# Mutating a helical minibinder against a Kiloniella PAS domain protein

The target is a PAS domain-containing protein from Kiloniella, and the sequence used here may represent a single domain of it.

Target sequence: MYLIDQARDHWNQLRADDHLPAKEDLDPINIPRLLGNSCLIDVLDGGTDFRYRIIGSAIQDISRAGQSGKKISEIDSQRHPSKIYDLFHTSVEGYCPQYTTLDYIGEDTRVGDIHIGVFPFATKETPEDVKFLWSVVEVNMN

The starting design was a helical minibinder of 79 residues: DRRERRRAERLARRLKRFLRRRRGPGPEIRHIAIWIYALFRNGDLDFEEYQRYVKKIFRRARRAARRRRRRRRRRRRRR

In silico complex, binder last:
């Protein structure tokens, strides 16, 4: 699980004094190996809905449902109740990373299991609120 | 600004084409290019910030291309 371990280490490097890292500090130039497998996600309605802000190109290649701008409430496999909702919601409520394994539902038969790490972020303006999630997806091939 | 958006689109297309045409720096730099353009389109970067990232990507890509040319010349001389 090398990508998710790298993401965890990077998230911990961005923290200061046990505060949430700010989205503004997540600099794409510093994580080139992670970006294709990353999403940036808006936290909506106090952590009860979520919107994909950026979907990494490697994730987009294997996803039939995800589109930038969509809320997870608009995606049948991701709306509450779902493993994805629980993953995101628990990360927001706990102010900490969360991890899970999902079955792949797409049409690419080469794809086996999907491992996801989710990492919460504040903004510099609101440092005590989880406003964004950074997700990193690791695909195990069959 | 509509004018800046059009300029950013042209810049993004030039960068994408540059990264594709030669056996270039690999997928990592392409992922950065896509991500920073998305940040610009979302309003997370202004145009000057986007331009600065694009310049960094071009510099990184040129360095990679120069290293590949040096290796090819050394291999040809040994053969």
């Amino acid at each position: 699980m090398y990508l998710i371990d790298q993401a965890r280490d990077h998230w911990n490097q961005l923290r200061a004094d046990d505060h949430l890292p700010a989205k503004e500090d997540l600099d794409p130039i510093n994580i080139p190996r992670l970006l294709g497998n990353s999403c940036l996600i808006d936290v909506l309605d106090g952590g009860t809905d979520f919107r994909y802000r950026i979907i990494g190109s490697a994730i987009q290649d294997i996803s039939r449902a995800g589109q930038s701008g969509k809320k997870i409430s608009e995606i049948d496999s991701q709306r509450h109740p779902s493993k994805i909702y629980d993953l995101f919601h628990t990360s927001v409520e706990g102010y900490c990373p969360q991890y899970t394994t999902l079955d792949y539902i797409g049409e690419d038969t080469r794809v086996g299991d999907i491992h996801i790490g989710v990492f919460p972020f504040a903004t510099k303006e609101t440092p005590e609120d989880v406003k964004f999630l950074w997700s990193v997806v690791e695909v195990n091939m069959n | 600004d509509r004018r800046e958006r059009r300029r950013a689109e042209r810049l993004a297309r030039r960068l994408k084409r540059f990264l594709r045409r030669r056996r270039g720096p690999g997928p990592e730099i392409r992922h950065i290019a896509i991500w920073i353009y998305a940040l610009f389109r979302n309003g997370d970067l202004d145009f000057e910030e986007y331009q600065r990232y694009v310049k960094k990507i071009f510099r990184r890509a040129r360095r990679a291309a120069r290293r590949r040319r040096r290796r090819r010349r050394r291999r040809r001389r040994r053969r």

The site on the target combined helices (Lys23, Pro28, Ile29, Pro32, Arg33, Leu35, Ser57), strands (Ser38, Cys39, Leu40, Arg53, Ile54) and loops (Asp27, Gly36, Gly56). The binder faced it mainly with its second helix, along with the following loop and part of the third helix.

All structures and binding changes described here came from a computational model judging predicted interfaces, and none was measured. Each variant was made from the working design, meaning the best design up to that point, and compared with it.

## 1. W35V

With W35V, the modelled interface deteriorated sharply. The binder's Trp35, on the second helix, had rested against the target's Pro28, Leu35, Ser38, Cys39, Leu40 and Ile54. With valine there, the binder could not be placed reliably on the target. A small branched side chain cannot cover the surface that an indole ring does, which suggests that the tryptophan anchored the complex. The mutation was discarded.

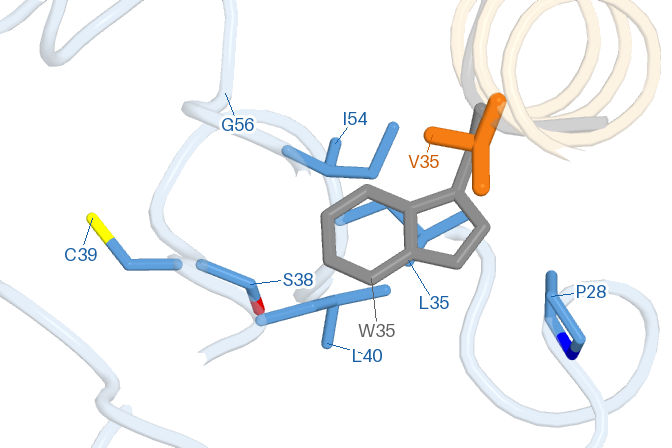
W35V, with the old side chain in gray, the new one in orange and target residues in blue, including Pro28, Leu35, Leu40 and Ile54. In every panel, a dashed line is a polar contact in that particular model; the description keeps to bonds found in a majority of the models.

## 2. R60Q

R60Q left computed binding about level. On the binder's third helix, Arg60 had leaned against the target's Ile29, which glutamine only grazed. Meanwhile the binder's Tyr53 and Lys56 came into contact with Ile29, perhaps making up the difference. The starting design remained the working design.

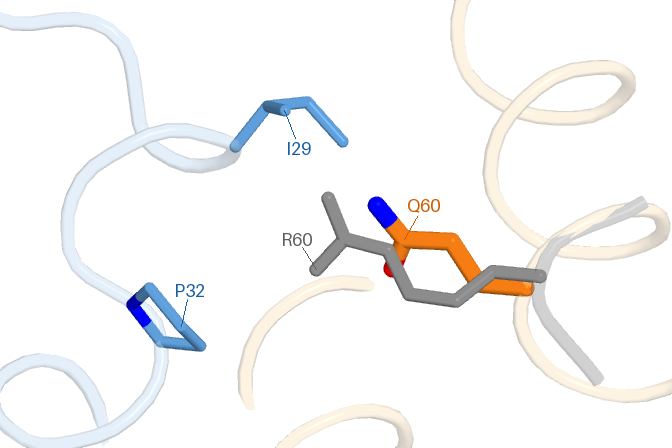
R60Q beside the target's Ile29 and Pro32.

## 3. I32L

The I32L variant scored above the working design. Isoleucine at this second-helix position had touched the target's Ile29, Pro32 and Leu35. Leucine kept Ile29 and Leu35 but reached Pro28 in place of Pro32, and the binder's Tyr53 and Lys56 gained contact with Ile29.

Those last gains had also appeared with R60Q, to no benefit, so the fit of the leucine itself was the likelier cause. It is the same size as isoleucine but branches farther from the backbone and sits more comfortably in a helix. I32L was carried forward.

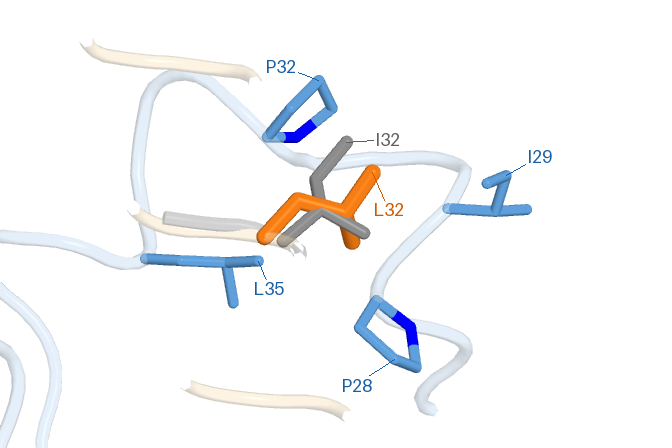
I32L among the target's Pro28, Ile29, Pro32 and Leu35.

## 4. E28D

Computed binding held steady with E28D. The binder's Glu28, early in the second helix, lay against the target's Pro32 and Arg33, and aspartate did the same. The mutation shortened the side chain by one carbon while preserving its negative charge, and the extra reach seemed unnecessary. Glu28 stayed.

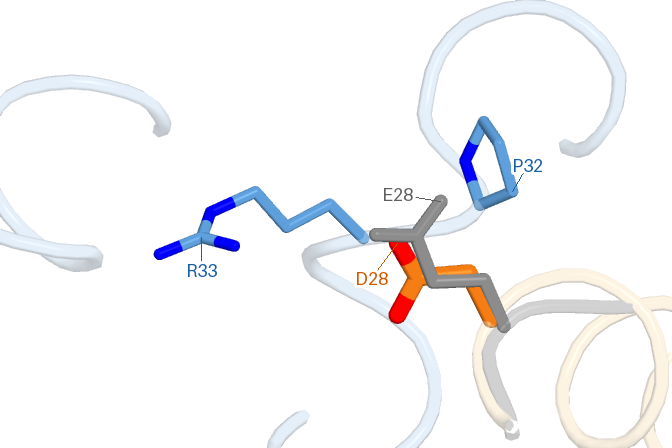
E28D next to the target's Pro32 and Arg33.

## 5. K56D

K56D scored about the same as the working design. Both lysine and aspartate at this third-helix position touched the target's Ile29. Isoleucine has no charge to pair with, which may explain why even a charge reversal mattered so little. The mutation was not kept.

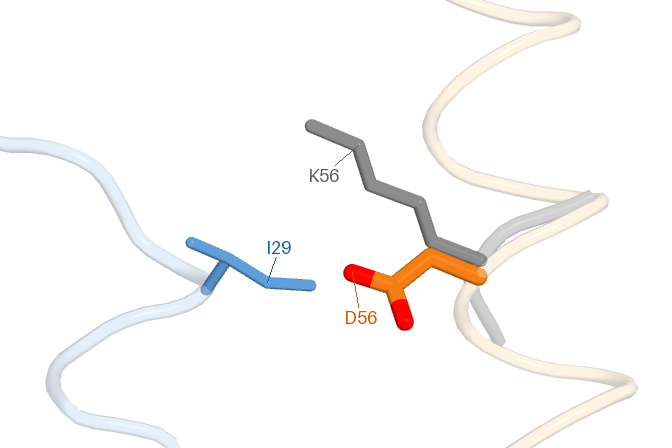
K56D alongside the target's Ile29.

## 6. E28D+R79N

The pair E28D+R79N made no appreciable difference to the modelled interface. Aspartate again preserved the contacts with the target's Pro32 and Arg33. Position 79, the binder's last residue, had no lasting contact with the target as either arginine or asparagine, so its charge appeared dispensable. Neither mutation was adopted.

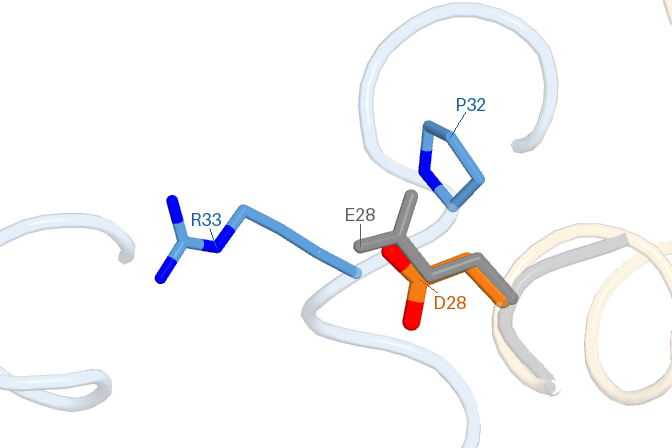
The E28D mutation of this pair, with the target's Pro32 and Arg33.

## 7. L32I+R60H

Computed binding went down with L32I+R60H. Restoring isoleucine at binder position 32 traded the target's Pro28 for Pro32 again. His60 failed to hold the contact that arginine had made with the target's Ile29, and the binder's Lys56 lost that contact too.

Since I32L alone had helped, reversing it probably accounted for at least part of the decline, although the histidine may have contributed. The working design kept Leu32 and Arg60.

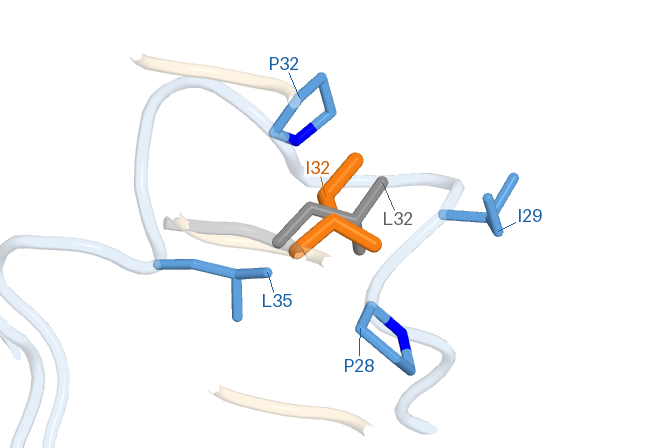
The L32I mutation of this pair, with the target's Pro28, Ile29, Pro32 and Leu35.

## 8. E28W

E28W scored on a par with the working design. Tryptophan met the same target residues as glutamate, Pro32 and Arg33. Although the binder's Glu28 had formed a salt bridge with Arg33 in the starting model, replacing the acid with a large neutral ring carried no evident cost. The position was probably open enough to accept very different side chains. Glu28 was retained.

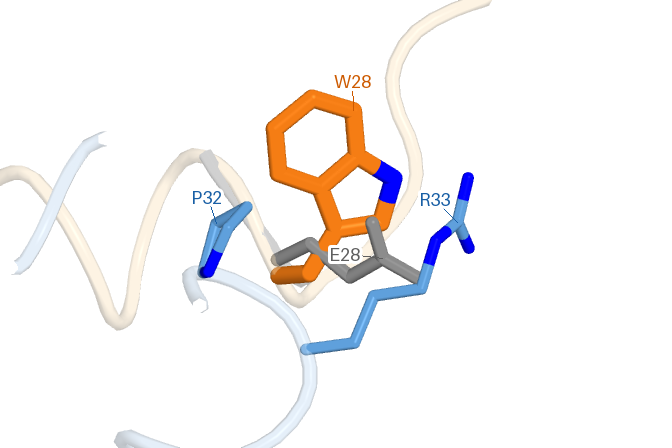
E28W against the target's Pro32 and Arg33.

## 9. K56P

The modelled interface deteriorated with K56P. Proline did not maintain the lysine's contact with the target's Ile29, and the binder's Arg60, a turn farther along, lost its own. Aspartate had been tolerated here, so the missing positive charge was an unlikely cause. Proline lacks the backbone hydrogen needed for helical hydrogen bonding and probably distorted the third helix. The variant was dropped.

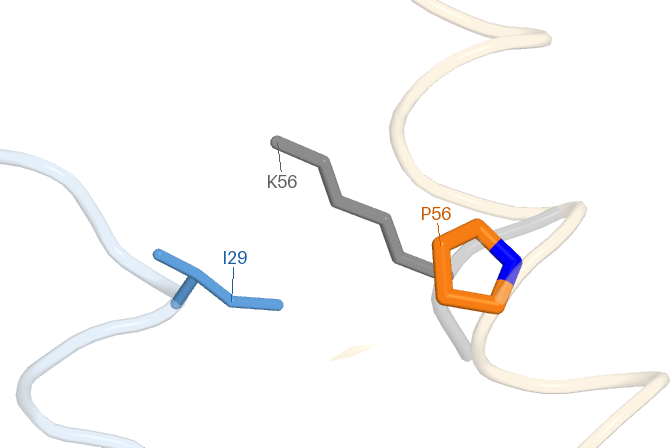
K56P near the target's Ile29.

## 10. E28Q+R30D

With E28Q+R30D, computed binding was essentially unchanged. Glutamine, a neutral counterpart of glutamate, still lay against the target's Pro32 and Arg33. Binder position 30, also on the second helix, did not engage the target consistently before or after its charge was reversed. This again suggested that charge counted for little at this end of the helix. Both mutations were left behind.

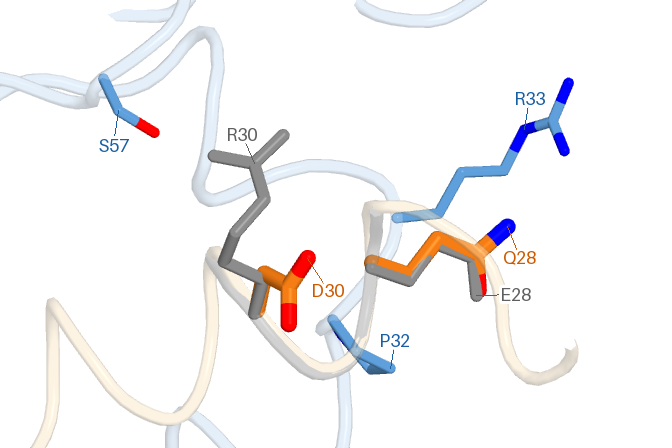
E28Q+R30D with the target's Pro32, Arg33 and Ser57.

## 11. L39I

L39I scored level with the working design. Leucine and isoleucine at this second-helix position both contacted the target's Ile54. The binder's Trp35 picked up the target's Gly56, while its Asn42 stopped resting against the target's Arg53. The two isomers had behaved differently at position 32, but here either appeared to supply an adequate nonpolar surface. Leu39 stayed.

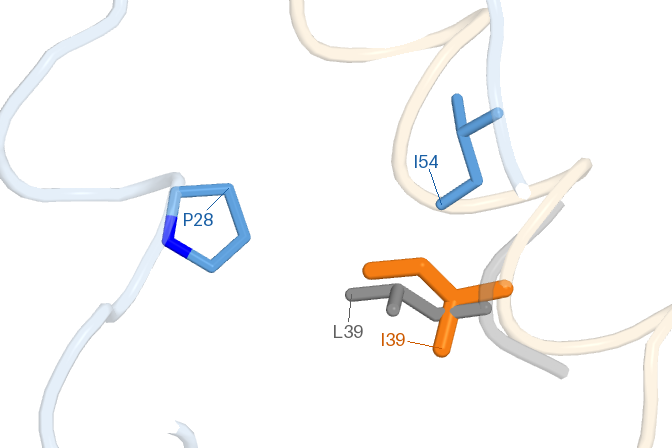
L39I beside the target's Pro28 and Ile54.

## 12. I36R+D44S

Computed binding fell steeply with I36R+D44S. In the working design, the binder's Ile36 sat against the target's Pro28, and Asp44, in the loop after the second helix, formed salt bridges with the target's Lys23 and Arg53. The variant adopted a different pose. Arg36 now touched the target's Ile54 and hydrogen-bonded to the backbone of its Arg53, while Ser44 merely brushed the target's Gly36 and Ser57.

A charge had entered a nonpolar contact, and an acid had been removed from between basic residues. Either could have upset the pose, and their effects could not be separated. The pair was rejected.

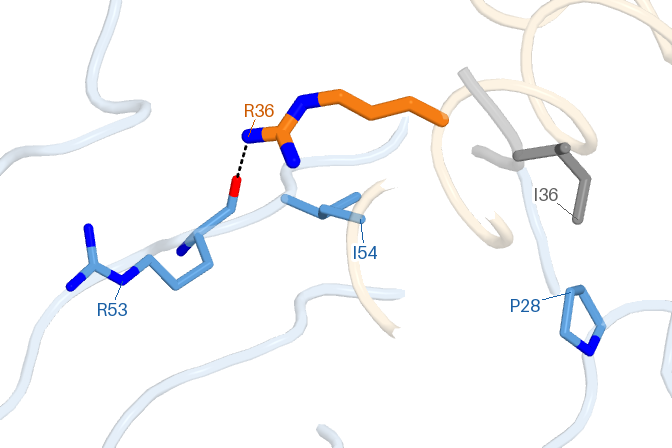
The I36R mutation of this pair, with the target's Pro28, Arg53 and Ile54.

## 13. L32H

L32H scored far below the working design. Histidine touched the same target residues as leucine, Pro28, Ile29 and Leu35, although the binder's Tyr53 lost contact with Ile29. Having the same neighbours evidently did not mean fitting equally well. A flat, polar ring probably suited this nonpolar patch poorly, since burying its nitrogens without hydrogen-bond partners is costly. Leu32 was retained.

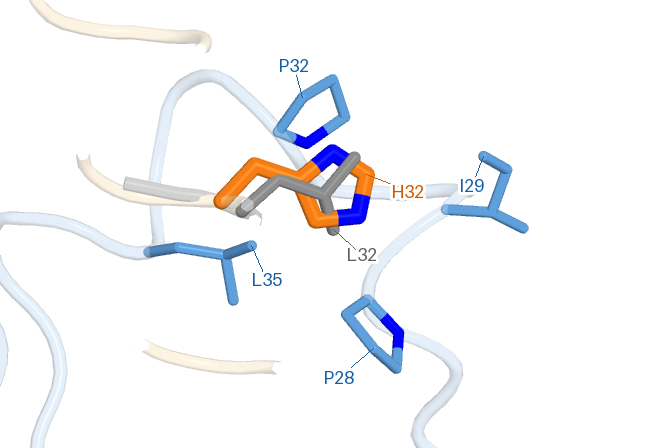
L32H among the target's Pro28, Ile29, Pro32 and Leu35.

## 14. P25V+R71N

The modelled interface improved with P25V+R71N. Binder position 25 lay in the loop before the second helix, and position 71 lay far along the third. Neither had persistent contact with the target before or after mutation, so direct contacts did not explain the gain. Replacing a proline may have let the loop settle differently, but this was conjecture, and neither mutation was tested alone. Both joined I32L in the working design.

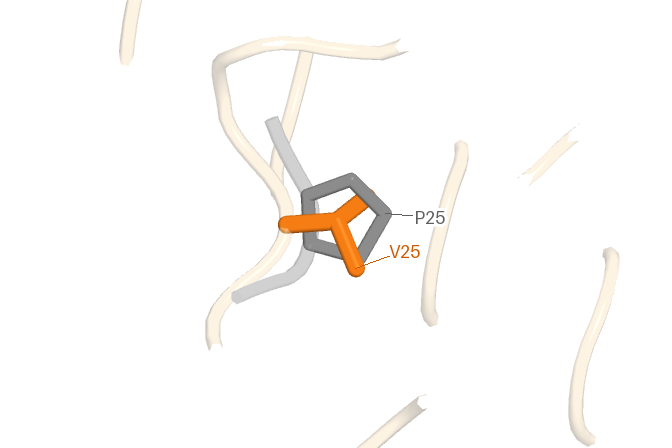
The P25V mutation of this pair, with no target residue close enough to be drawn.

## 15. E28D+R60M

E28D+R60M left computed binding where it was. Aspartate kept the usual contacts with the target's Pro32 and Arg33. In the updated working design, the binder's Arg60 both touched the target's Ile29 and hydrogen-bonded to its backbone. Methionine preserved only the nonpolar contact, which suggested that the hydrogen bond added little. The pair was not carried forward.

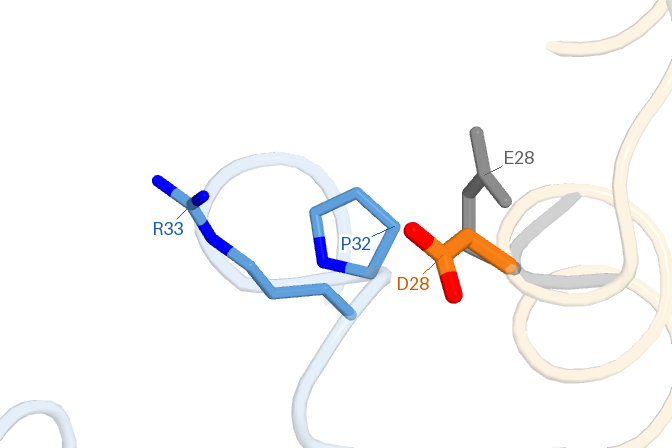
The E28D mutation of this pair, beside the target's Pro32 and Arg33.

## 16. H31T+Y53F

With H31T+Y53F, the modelled interface deteriorated severely. The binder's His31, on the second helix, had lain over the target's Gly36 and hydrogen-bonded to its Ser57. The shorter threonine did neither and touched the target's Leu35 instead. On the binder's third helix, Phe53 still met the target's Asp27 and Ile29, but it lacked the hydroxyl through which tyrosine had bonded to Asp27.

The binder's Leu32 also lost a contact it had by then acquired with the target's Pro32, and a new backbone hydrogen bond between the binder's Asn42 and the target's Arg53 did not compensate. The lost side-chain hydrogen bonds were a plausible cause, though neither mutation could be singled out. Both were discarded.

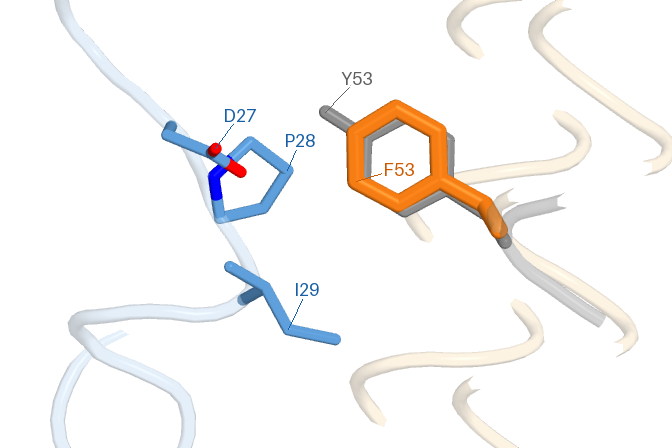
The Y53F mutation of this pair, with the target's Asp27, Pro28 and Ile29.

## 17. E28D

Tried alone on the updated working design, E28D again scored about even. The contacts with the target's Pro32 and Arg33 persisted, and the binder's Asn42 gained a backbone hydrogen bond to the target's Arg53. That extra bond brought no clear predicted benefit, and Glu28 remained.

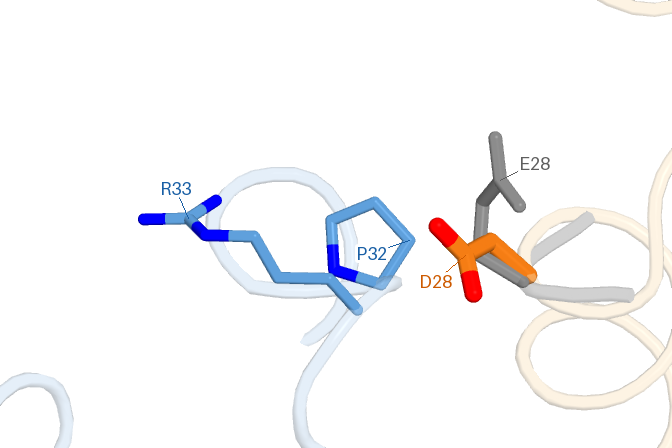
E28D facing the target's Pro32 and Arg33.

## 18. R60L

Computed binding scarcely moved with R60L. Leucine stayed against the target's Ile29 but could not reproduce arginine's hydrogen bond to the backbone there. As with methionine, a nonpolar side chain appeared to serve just as well. The working design kept Arg60.

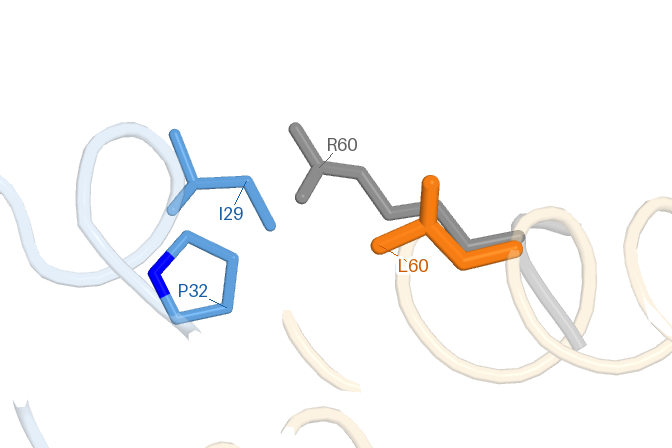
R60L next to the target's Ile29 and Pro32.

## 19. H31Q+Y53L

H31Q+Y53L scored below the working design. Glutamine, whose polar groups have a similar reach to histidine's, preserved both the contact with the target's Gly36 and the hydrogen bond to its Ser57. Leu53 kept the target's Ile29 but lost Asp27 altogether. In addition, the binder's Leu32 came away from the target's Pro32, and its Trp35 from the target's Leu40.

Both variants that removed the tyrosine's hydrogen bond to Asp27 lost ground, and the one that preserved the bond to Ser57 lost less. This pattern suggested that both bonds mattered, although the paired mutations left that unproven. The variant was not kept.

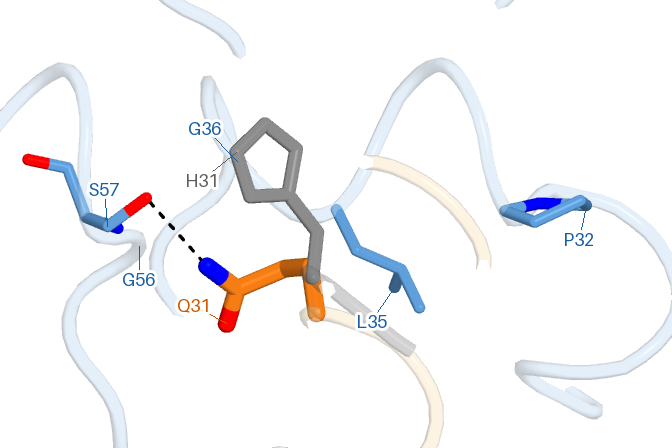
The H31Q mutation of this pair, with the target's Pro32, Leu35, Gly36, Gly56 and Ser57.

## The final design and what the target wants

The best design overall was variant 14, carrying P25V+I32L+R71N. It scored above the starting design, and its interface was predicted with confidence.

Final sequence: DRRERRRAERLARRLKRFLRRRRGVGPEIRHLAIWIYALFRNGDLDFEEYQRYVKKIFRRARRAARRRRRNRRRRRRRR

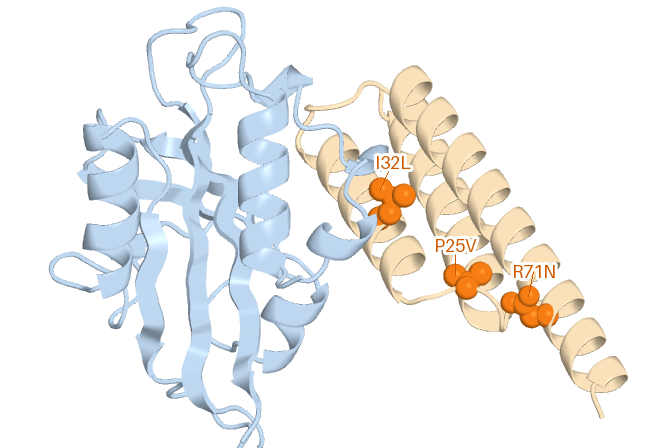
The whole final complex, with the target in pale blue, the binder in pale orange and the side chains that differ from the start as orange spheres.

The predictions favored a nonpolar core on the binder's second helix. Position 35 called for a large side chain, with tryptophan spanning the target's Pro28, Leu35, Ser38, Cys39, Leu40 and Ile54. At binder position 32, leucine suited the patch formed by the target's Pro28, Ile29, Pro32 and Leu35 better than isoleucine did. The binder's Ile36 met the target's Pro28, while its Ala38 and either leucine or isoleucine at 39 covered the target's Ile54.

Around this core, the predictions favored keeping the polar partners, although the evidence came only from paired mutations. These were histidine or possibly glutamine at binder position 31 for the target's Ser57, tyrosine at 53 for its Asp27, and aspartate at 44 for its Lys23 and Arg53. The binder's Asn42 also bonded to the backbone of the target's Arg53 but was never mutated. Binder positions 28, 56 and 60 accepted varied side chains without gain, and Val25 and Asn71 helped as a pair for reasons the contacts did not reveal.

The changes to avoid, by these predictions, were shrinking the binder's Trp35 to valine, placing a polar ring at 32, putting proline into the third helix at 56, introducing a charge at 36 while removing the acid at 44, and giving up the hydrogen bonds to the target's Asp27 and Ser57.